The target is YCII-related domain-containing protein, and the binder is an antibody Fv, made of a heavy-chain and a light-chain variable domain.

Target sequence: MNQYLITAYDFTDEHALERRMAIRPHHLDGASALKANGNFILGGAMLNDEGKMIGSTMVLQFETEEELEAWKQGEPYITQKVWETVDVKPFKVATVS

Starting binder, numbered sequentially along each chain: VH: EVQLQESGAELMKPGASVKISCKATGYSITDYAMEWIKQRPGHSLEWIGEIYAEVNYTYYNEKVKGKVTFTADASSNTAYMQLSSLTSEDSAVYYCARRDRGFDYWGQGTTLTVSS VL: DIELTQSPATLSVTPGDSVSLSCRASQSIFASLHWYQQKSHESPRLLIKYTSELESGIPSRFSGSGSGTDFTLSINSVETEDFGVYFCQQAFNLPFTFGGGTKLDIK

In silico complex, binder last:
């Protein structure tokens, strides 16, 4: 599978965090589906100095770029405007012993 | 034990409004989204939308926008769905369901009949 | 909206038969598919989450498989309590949508 590093930052409007928390159950359900299909390696929220969520980092894997694009089309944080920016880079998870 | 108890069957006239309740026991309705589903006789299930009371989040299927309003009362652990401007197309069984990855617990259904 | 097409519409079997029910999505939904059973005059009951994860309390004769656009619910050795209607539901994107159902009837 091809691995990808996703770095996403939230919108910064006054309702951004409220919107993230409202949509987060859908996002986590999506992550569970990715895990069940073998596409999910790692994910978490990026925090500011006050400990509030301001973005997300994920490491995902897909067989094809078409699958990656399909994931983007359905990702609730994208479709419901939680993430303002989404950067996707090729990635390789290191093996550490 | 998780249970969802809906209000009883309703016989309504066109143009009226109705409010269906869904009382949860065994968990707090603030911990999970409550889903609402319509099923007309002989038809499949149709998702109406959801409410996540913890953050005052609601989402409505575009097909029912303007007809349906969700509310919740944490003190009575009850979710509500109001349908307005009733027509015969609204005659159906209406379910509430809890979402925990899937819709894992369902109410018994509320039959709504709209007839002139 | 993501459409789910279930086939066949009706499947008539004798208890003890093994069956497979098909659900096809109009676009890839990865593994974001759930299966429900609805018996006559009852609420739907969740059987399988995320394509293949059996819900607690569901008999092991039920299994799910597939990914992307093509999904299958399998029942190994159908029992009399298994007759009813089976629905697939996608949870990939809002609005959530259901298939039209497959009715499993006694032959």
């Amino acid at each position: 599978m091809n691995q990808y590093l996703i770095t996403a930052y939230d919108f910064t409007d006054e309702h951004a965090l409220e919107r993230r928390m409202a949509i987060r159950p859908h996002h986590l359900d999506g992550a569970s589906a990715l895990k069940a299909n073998g596409n999910f390696i790692l994910g978490g929220a990026m925090l500011n100095d006050e400990g509030k969520m301001i973005g997300s980092t994920m490491v995902l894997q897909f067989e094809t770029e078409e699958e990656l694009e399909a994931w983007k089309q359905g990702e609730p944080y994208i479709t419901q405007k939680v993430w303002e920016t989404v950067d996707v880079k090729p990635f390789k998870v290191a093996t550490v012993s | 034990e998780v249970q969802l108890q809906e209000s009883g069957a309703e016989l309504m006239k066109p143009g009226a409004s109705v409010k269906i309740s869904c009382k949860a026991t065994g968990y707090s309705i603030t911990d999970y989204a409550m889903e609402w589903i319509k099923q007309r006789p002989g038809h499949s299930l149709e998702w109406i939308g959801e409410i996540y009371a913890e953050v005052n989040y609601t989402y409505y299927n575009e097909k029912v926008k303007g007809k349906v309003t969700f509310t919740a009362d944490a003190s009575s652990n009850t979710a509500y769905m109001q349908l307005s401007s009733l027509t015969s197309e609204d005659s159906a069984v209406y379910y509430c369901a809890r979402r925990d990855r899937g819709f894992d617990y369902w109410g018994q259904g509320t039959t709504l009949t709209v007839s002139s | 909206d993501i459409e789910l097409t279930q086939s066949p519409a009706t499947l008539s079997v004798t208890p003890g038969d093994s069956v497979s029910l098909s659900c096809r999505a109009s676009q890839s939904i990865f593994a974001s598919l759930h299966w429900y059973q609805q018996k006559s005059h009852e609420s739907p009951r969740l059987l399988i989450k995320y394509t293949s994860e059996l819900e607690s309390g569901i008999p092991s004769r039920f299994s799910g498989s597939g990914s992307g656009t093509d999904f299958t619910l399998s029942i190994n050795s159908v029992e009399t309590e298994d007759f009813g209607v089976y629905f697939c539901q996608q949870a990939f994107n809002l609005p959530f949508t259901f298939g039209g159902g497959t009715k499993l009837d006694i032959k």

All the structures below, and every effect on binding described alongside them, were computed by a structure prediction model; none was measured in a laboratory.

Heavy-chain R99F in the binder, a substitution in CDR-H3, was predicted to strengthen binding to the target. The starting complex was modelled too uncertainly to show what R99 had been doing. In the variant, F99 lay against the target's P25, H26 and D29. A plausible reason is that an uncharged aromatic ring covers the proline and histidine better than a long charged chain. R99F was carried forward into the template.

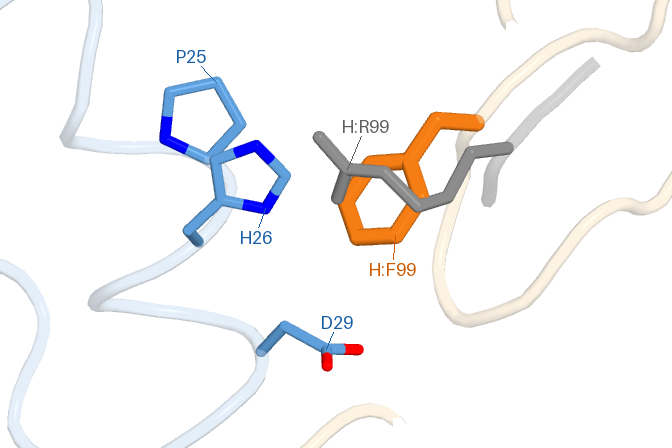
Heavy-chain R99F with the target's P25, H26 and D29; the old side chain is gray, the new one orange and the target's residues blue. Throughout, dashed lines are the polar contacts of just the one model drawn; the description keeps to bonds found in a majority of the models.

Binding-wise, the heavy-chain E50Q/R101N and light-chain L94Q variant was predicted to be badly impaired. In the template, E50 in CDR-H2 hydrogen-bonded to the target's H26 and rested against it. R101 in CDR-H3 made slight contact with the target's D29 and S32, and L94 in CDR-L3 did the same with Q80. The variant's complex was too uncertain to show replacement contacts. Two of the substitutions removed a charge and the third a greasy side chain, which may have cost the interface, but the three effects cannot be separated. The template stayed as it was.

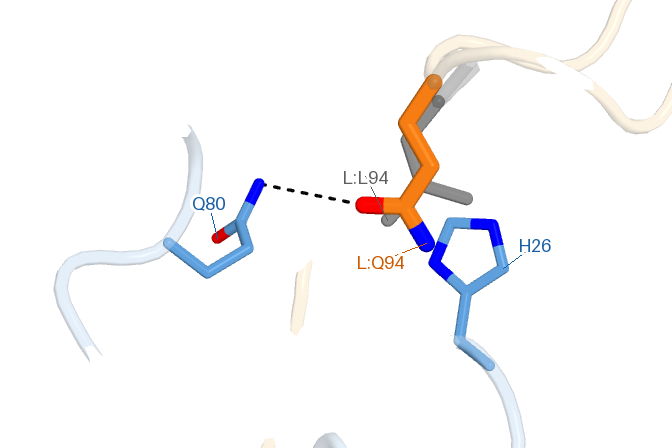
Light-chain L94Q with the target's H26 and Q80.

The heavy-chain E50I/R101V and light-chain A91I form of the binder was predicted to grip the target far less tightly. The template's E50 again had the most to lose, since isoleucine cannot make a side-chain hydrogen bond to the target's H26. R101 had only light contact with the target's D29 and S32, and A91 in CDR-L3 only brushed D29. No reliable contacts could be read for the new residues. Swapping polar or small side chains for bulkier greasy ones near charged D29 may also have hurt, though no single substitution can be blamed. None was kept.

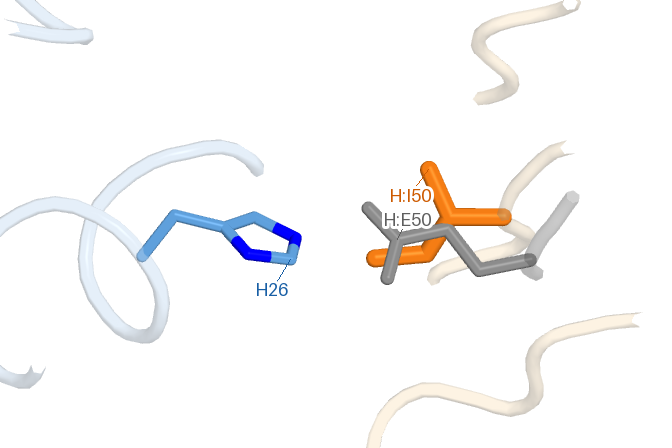
Heavy-chain E50I with the target's H26.

In our computational screen, heavy-chain Y52F was predicted to leave binding about unchanged. Y52, in CDR-H2, sat against the target's A22 and P25. F52 kept the contact with A22, while the one with P25 was no longer seen. The two side chains differ only by a hydroxyl, so that group probably contributes little here. The template kept its tyrosine.

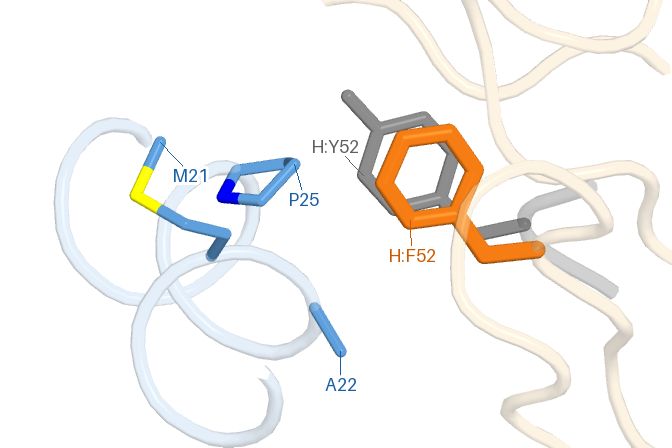
Heavy-chain Y52F with the target's M21, A22 and P25.

Heavy-chain A33L in the binder was predicted to strengthen binding to the target by a large margin. A33, in CDR-H1, had no steady contact with the target, whereas L33 reached P25 and H26. Elsewhere, light-chain Y50 gained contact with the target's A36, and heavy-chain F99 lost its contact with H26 while staying against D29. Leucine's larger hydrophobic side chain probably filled space that alanine left open. L33 joined F99 in the template.

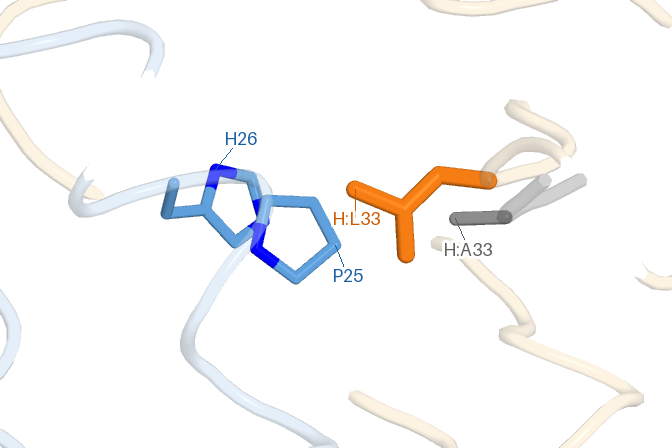
Heavy-chain A33L with the target's P25 and H26.

Binding-wise, the heavy-chain E50R/F99H and light-chain F30E variant was predicted to be severely impaired. In the template, E50 bonded to the target's H26, F99 lay against D29, and F30 in CDR-L1 nestled among F62, E67, A70 and W71. The variant's contacts could not be modelled with confidence. Glutamate at position 30 would put a negative charge beside greasy residues and the target's own acidic E67, a likely problem. Even so, the charge reversal at position 50 and the loss of F99 came in the same variant, so the damage cannot be apportioned. The template was unchanged.

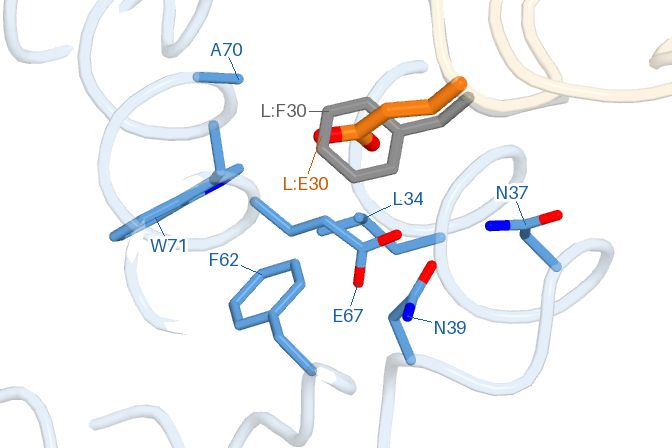
Light-chain F30E, laid onto the earlier design's pose, with the target's L34, N37, N39, F62, E67, A70 and W71.

The heavy-chain D100G and light-chain A91S form of the binder was predicted to grip the target more tightly. D100, in CDR-H3, had made no steady contact, and G100 only grazed the target's D29. In CDR-L3, A91 had touched D29 lightly, while S91 hydrogen-bonded to it. Light-chain A31 also gained contact with the target's A33. Serine's hydroxyl offers a bond that alanine cannot, which may explain part of the gain, but the pair was not tested separately. Both substitutions entered the template.

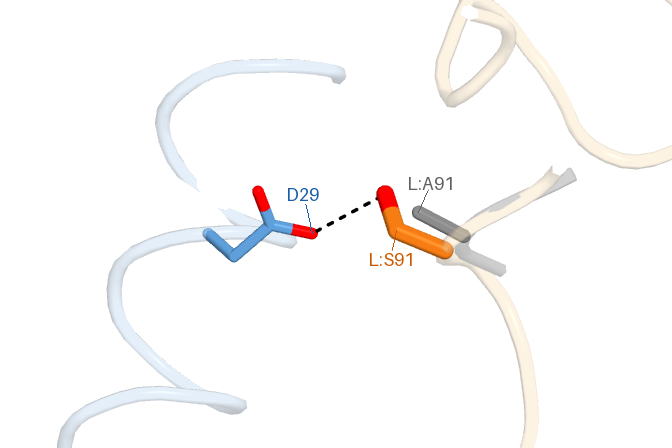
Light-chain A91S with the target's D29.

In our computational screen, heavy-chain L33N with light-chain F30Y/F92Y was predicted to weaken binding greatly. L33 had covered the target's P25 and H26. F30 had sat among L34, F62, E67, A70 and W71, and F92 in CDR-L3 had rested on G74. The new contacts were too uncertain to describe. All three substitutions added polarity to side chains in contact with the target, which may have been costly, though their individual shares are unknown. The template kept L33, F30 and F92.

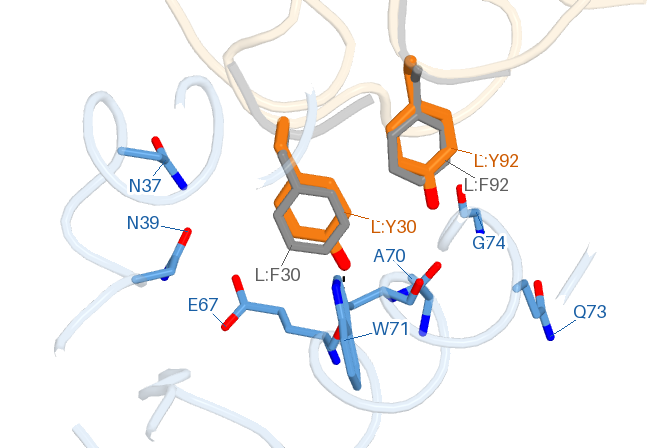
Light-chain F30Y and F92Y with the target's N37, N39, E67, A70, W71, Q73 and G74.

Light-chain S32A/N93G in the binder was predicted to leave binding to the target about as it was. S32, in CDR-L1, had only slight contact with the target's A33, and A32 kept it. N93, in CDR-L3, had grazed Q73 and G74, and G93 lost even that. Light-chain A31 also gave up its contact with A33. The contacts lost were mostly marginal, which fits the small net effect. Neither substitution was carried forward.

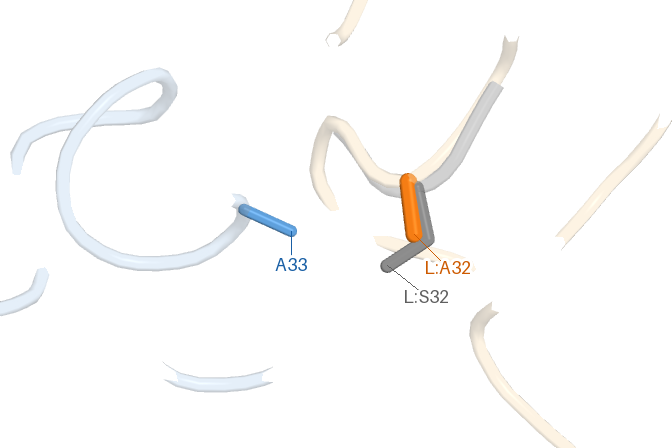
Light-chain S32A with the target's A33.

Binding-wise, the heavy-chain F99L variant was predicted to be impaired. F99 had lain against the target's D29; L99 lost that contact and only skimmed H26. Leucine is also hydrophobic, so greasiness alone does not seem to be enough at this position. The broad, flat ring of phenylalanine probably gives better coverage. The template kept F99.

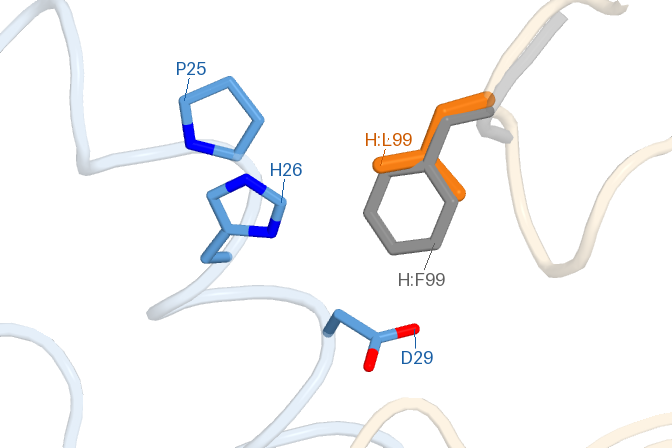
Heavy-chain F99L with the target's P25, H26 and D29.

The heavy-chain Y57K form of the binder was predicted to grip the target less tightly. Y57, in CDR-H2, had rested on the target's A22 and I23, while K57 kept only A22. Heavy-chain E50 also lost its close packing against H26. Lysine carries a charge and has no aromatic ring, so it is probably a poorer partner for isoleucine. The tyrosine stayed in the template.

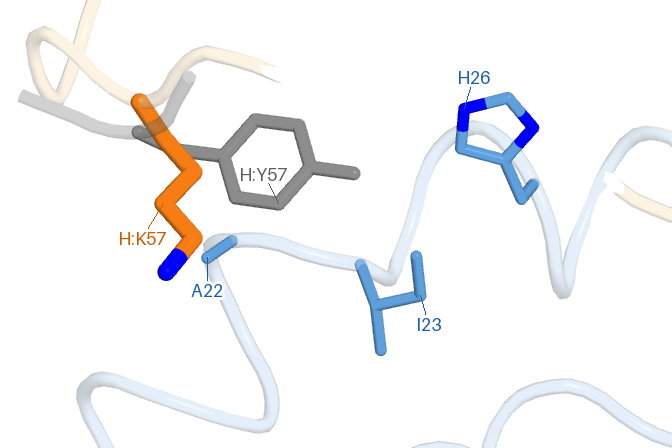
Heavy-chain Y57K with the target's A22, I23 and H26.

In our computational screen, light-chain F30D/Y50L was predicted to weaken binding severely. F30 had sat among the target's L34, F62, E67, A70 and W71. Y50, in CDR-L2, had hydrogen-bonded to D29 and lain against D29, S32 and A33. The variant's own contacts could not be read reliably. Aspartate is a poor match for a greasy pocket beside acidic E67, and leucine cannot replace tyrosine's hydrogen bond, so both may have contributed. The template stayed as it was.

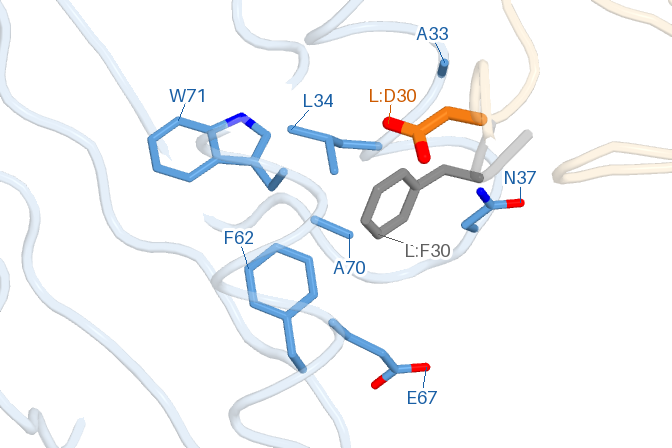
Light-chain F30D with the target's A33, L34, N37, F62, E67, A70 and W71.

Light-chain N93G/L94I/P95Q in the binder, all in CDR-L3, was predicted to strengthen binding to the target. N93 had only grazed the target's Q73 and G74, whereas G93 formed a hydrogen bond to H26 through its backbone. L94 had touched H26, and I94 reached I23, H26, P76 and Q80. Position 95 had no steady contact before or after. The broader hydrophobic contact of I94 probably helped, but the three were not separated. N93G had brought no clear gain when paired with S32A, so its benefit may depend on its neighbors. All three joined the template.

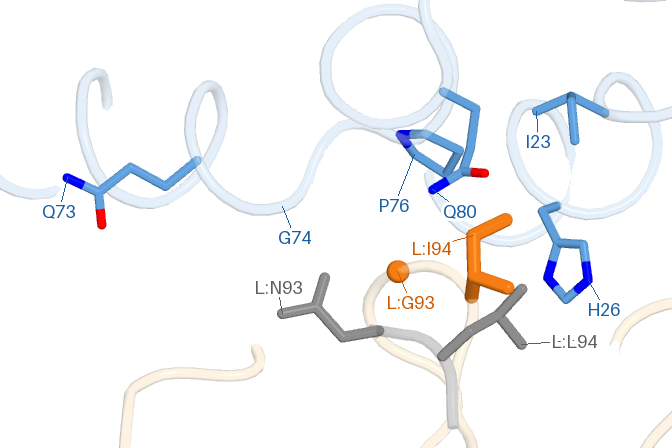
Light-chain L94I and N93G with the target's I23, H26, Q73, G74, P76 and Q80.

Binding-wise, the heavy-chain R101H and light-chain Y50S/I94N variant was predicted to be badly impaired. R101 had hydrogen-bonded to the target's S32, and H101 bonded to both S32 and D29, so the contacts there do not explain the drop. S50 kept only a faint touch on A36, losing tyrosine's bond to D29 and its contacts with D29, S32 and A33. N94 still met H26 and Q80 but lost I23 and P76. The smaller and more polar light-chain residues are the likelier cause, though this was not isolated. The template was unchanged.

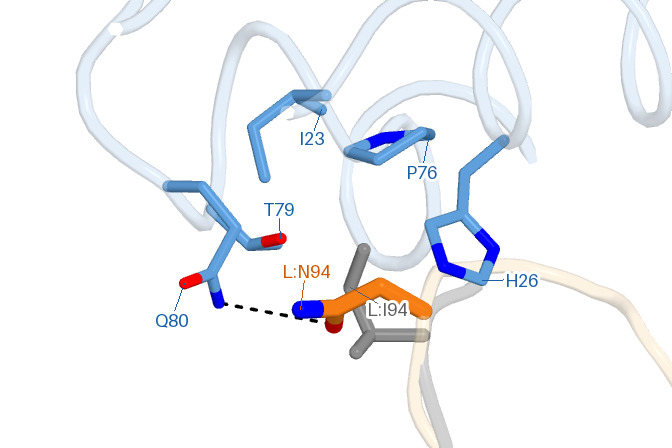
Light-chain I94N with the target's I23, H26, P76, T79 and Q80.

The light-chain S91D form of the binder was predicted to grip the target less tightly. S91 had hydrogen-bonded to the target's D29; D91 instead set one negative charge close to another. The backbone bond from G93 to H26 disappeared too, as did the contact between I94 and I23. Repulsion between the two acids is the probable reason. The template kept S91.

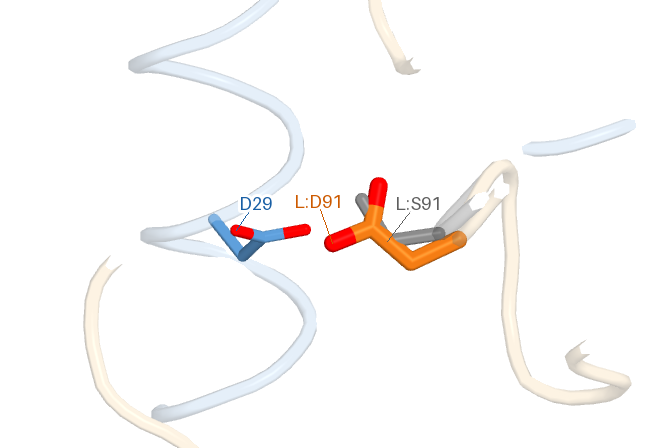
Light-chain S91D with the target's D29.

In our computational screen, heavy-chain L33P was predicted to leave binding about unchanged. L33 had covered the target's P25 and H26, and P33 kept only P25. Heavy-chain F99, however, gained contact with both residues, which may have made up for the loss. The template kept its leucine.

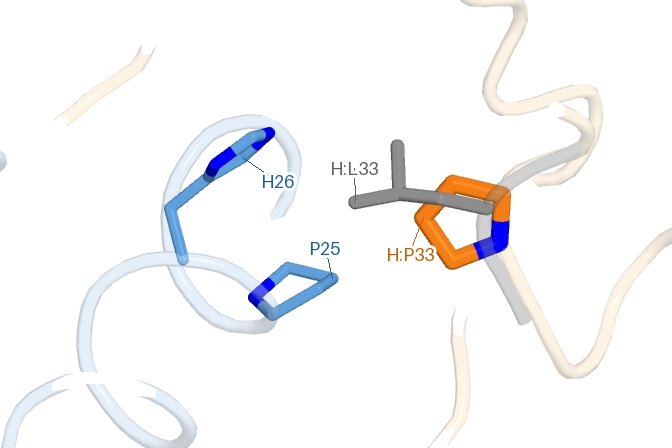
Heavy-chain L33P with the target's P25 and H26.

The best design overall was therefore the template that already carried heavy-chain A33L/R99F/D100G and light-chain A91S/N93G/L94I/P95Q. It was predicted to bind far better than the starting binder, and its interface was modelled with confidence.

Final binder: VH: EVQLQESGAELMKPGASVKISCKATGYSITDYLMEWIKQRPGHSLEWIGEIYAEVNYTYYNEKVKGKVTFTADASSNTAYMQLSSLTSEDSAVYYCARFGRGFDYWGQGTTLTVSS VL: DIELTQSPATLSVTPGDSVSLSCRASQSIFASLHWYQQKSHESPRLLIKYTSELESGIPSRFSGSGSGTDFTLSINSVETEDFGVYFCQQSFGIQFTFGGGTKLDIK

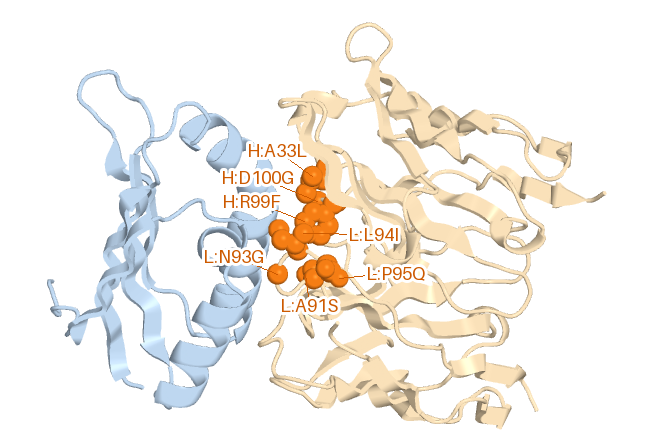
The whole final complex, with the target in pale blue, the binder in pale orange and the side chains that differ from the start as orange spheres.

For this target, the predictions favor a binder that surrounds P25, H26 and D29 with well-matched side chains. On the heavy chain, position 33 wants a compact hydrophobic residue: leucine was far better than alanine, and proline about equal to leucine. Position 99 favors phenylalanine over both arginine and leucine. At position 57, tyrosine is preferred to lysine, while position 52 accepts tyrosine or phenylalanine. Glutamate at position 50 looks worth keeping for its bond to the target's H26, but its replacements were only tried alongside other changes.

On the light chain, phenylalanine at position 30 fills the greasy patch around the target's L34, F62, A70 and W71. Every variant that replaced it did far worse, though never on its own. Tyrosine at position 50 likewise seems valuable for reaching D29, S32 and A33, with the same caveat. Position 91 suits a small side chain that can hydrogen-bond to D29, and serine did better there than aspartate. At position 94, a hydrophobic residue such as isoleucine appears to suit I23 and P76, and glycine at 93 may work well beside it.

The clearest thing to avoid is an added negative charge near the target's D29, and probably near E67 as well. Polar replacements within the hydrophobic contacts also look risky, as does trading a large aromatic residue for a smaller side chain where the ring covers the target.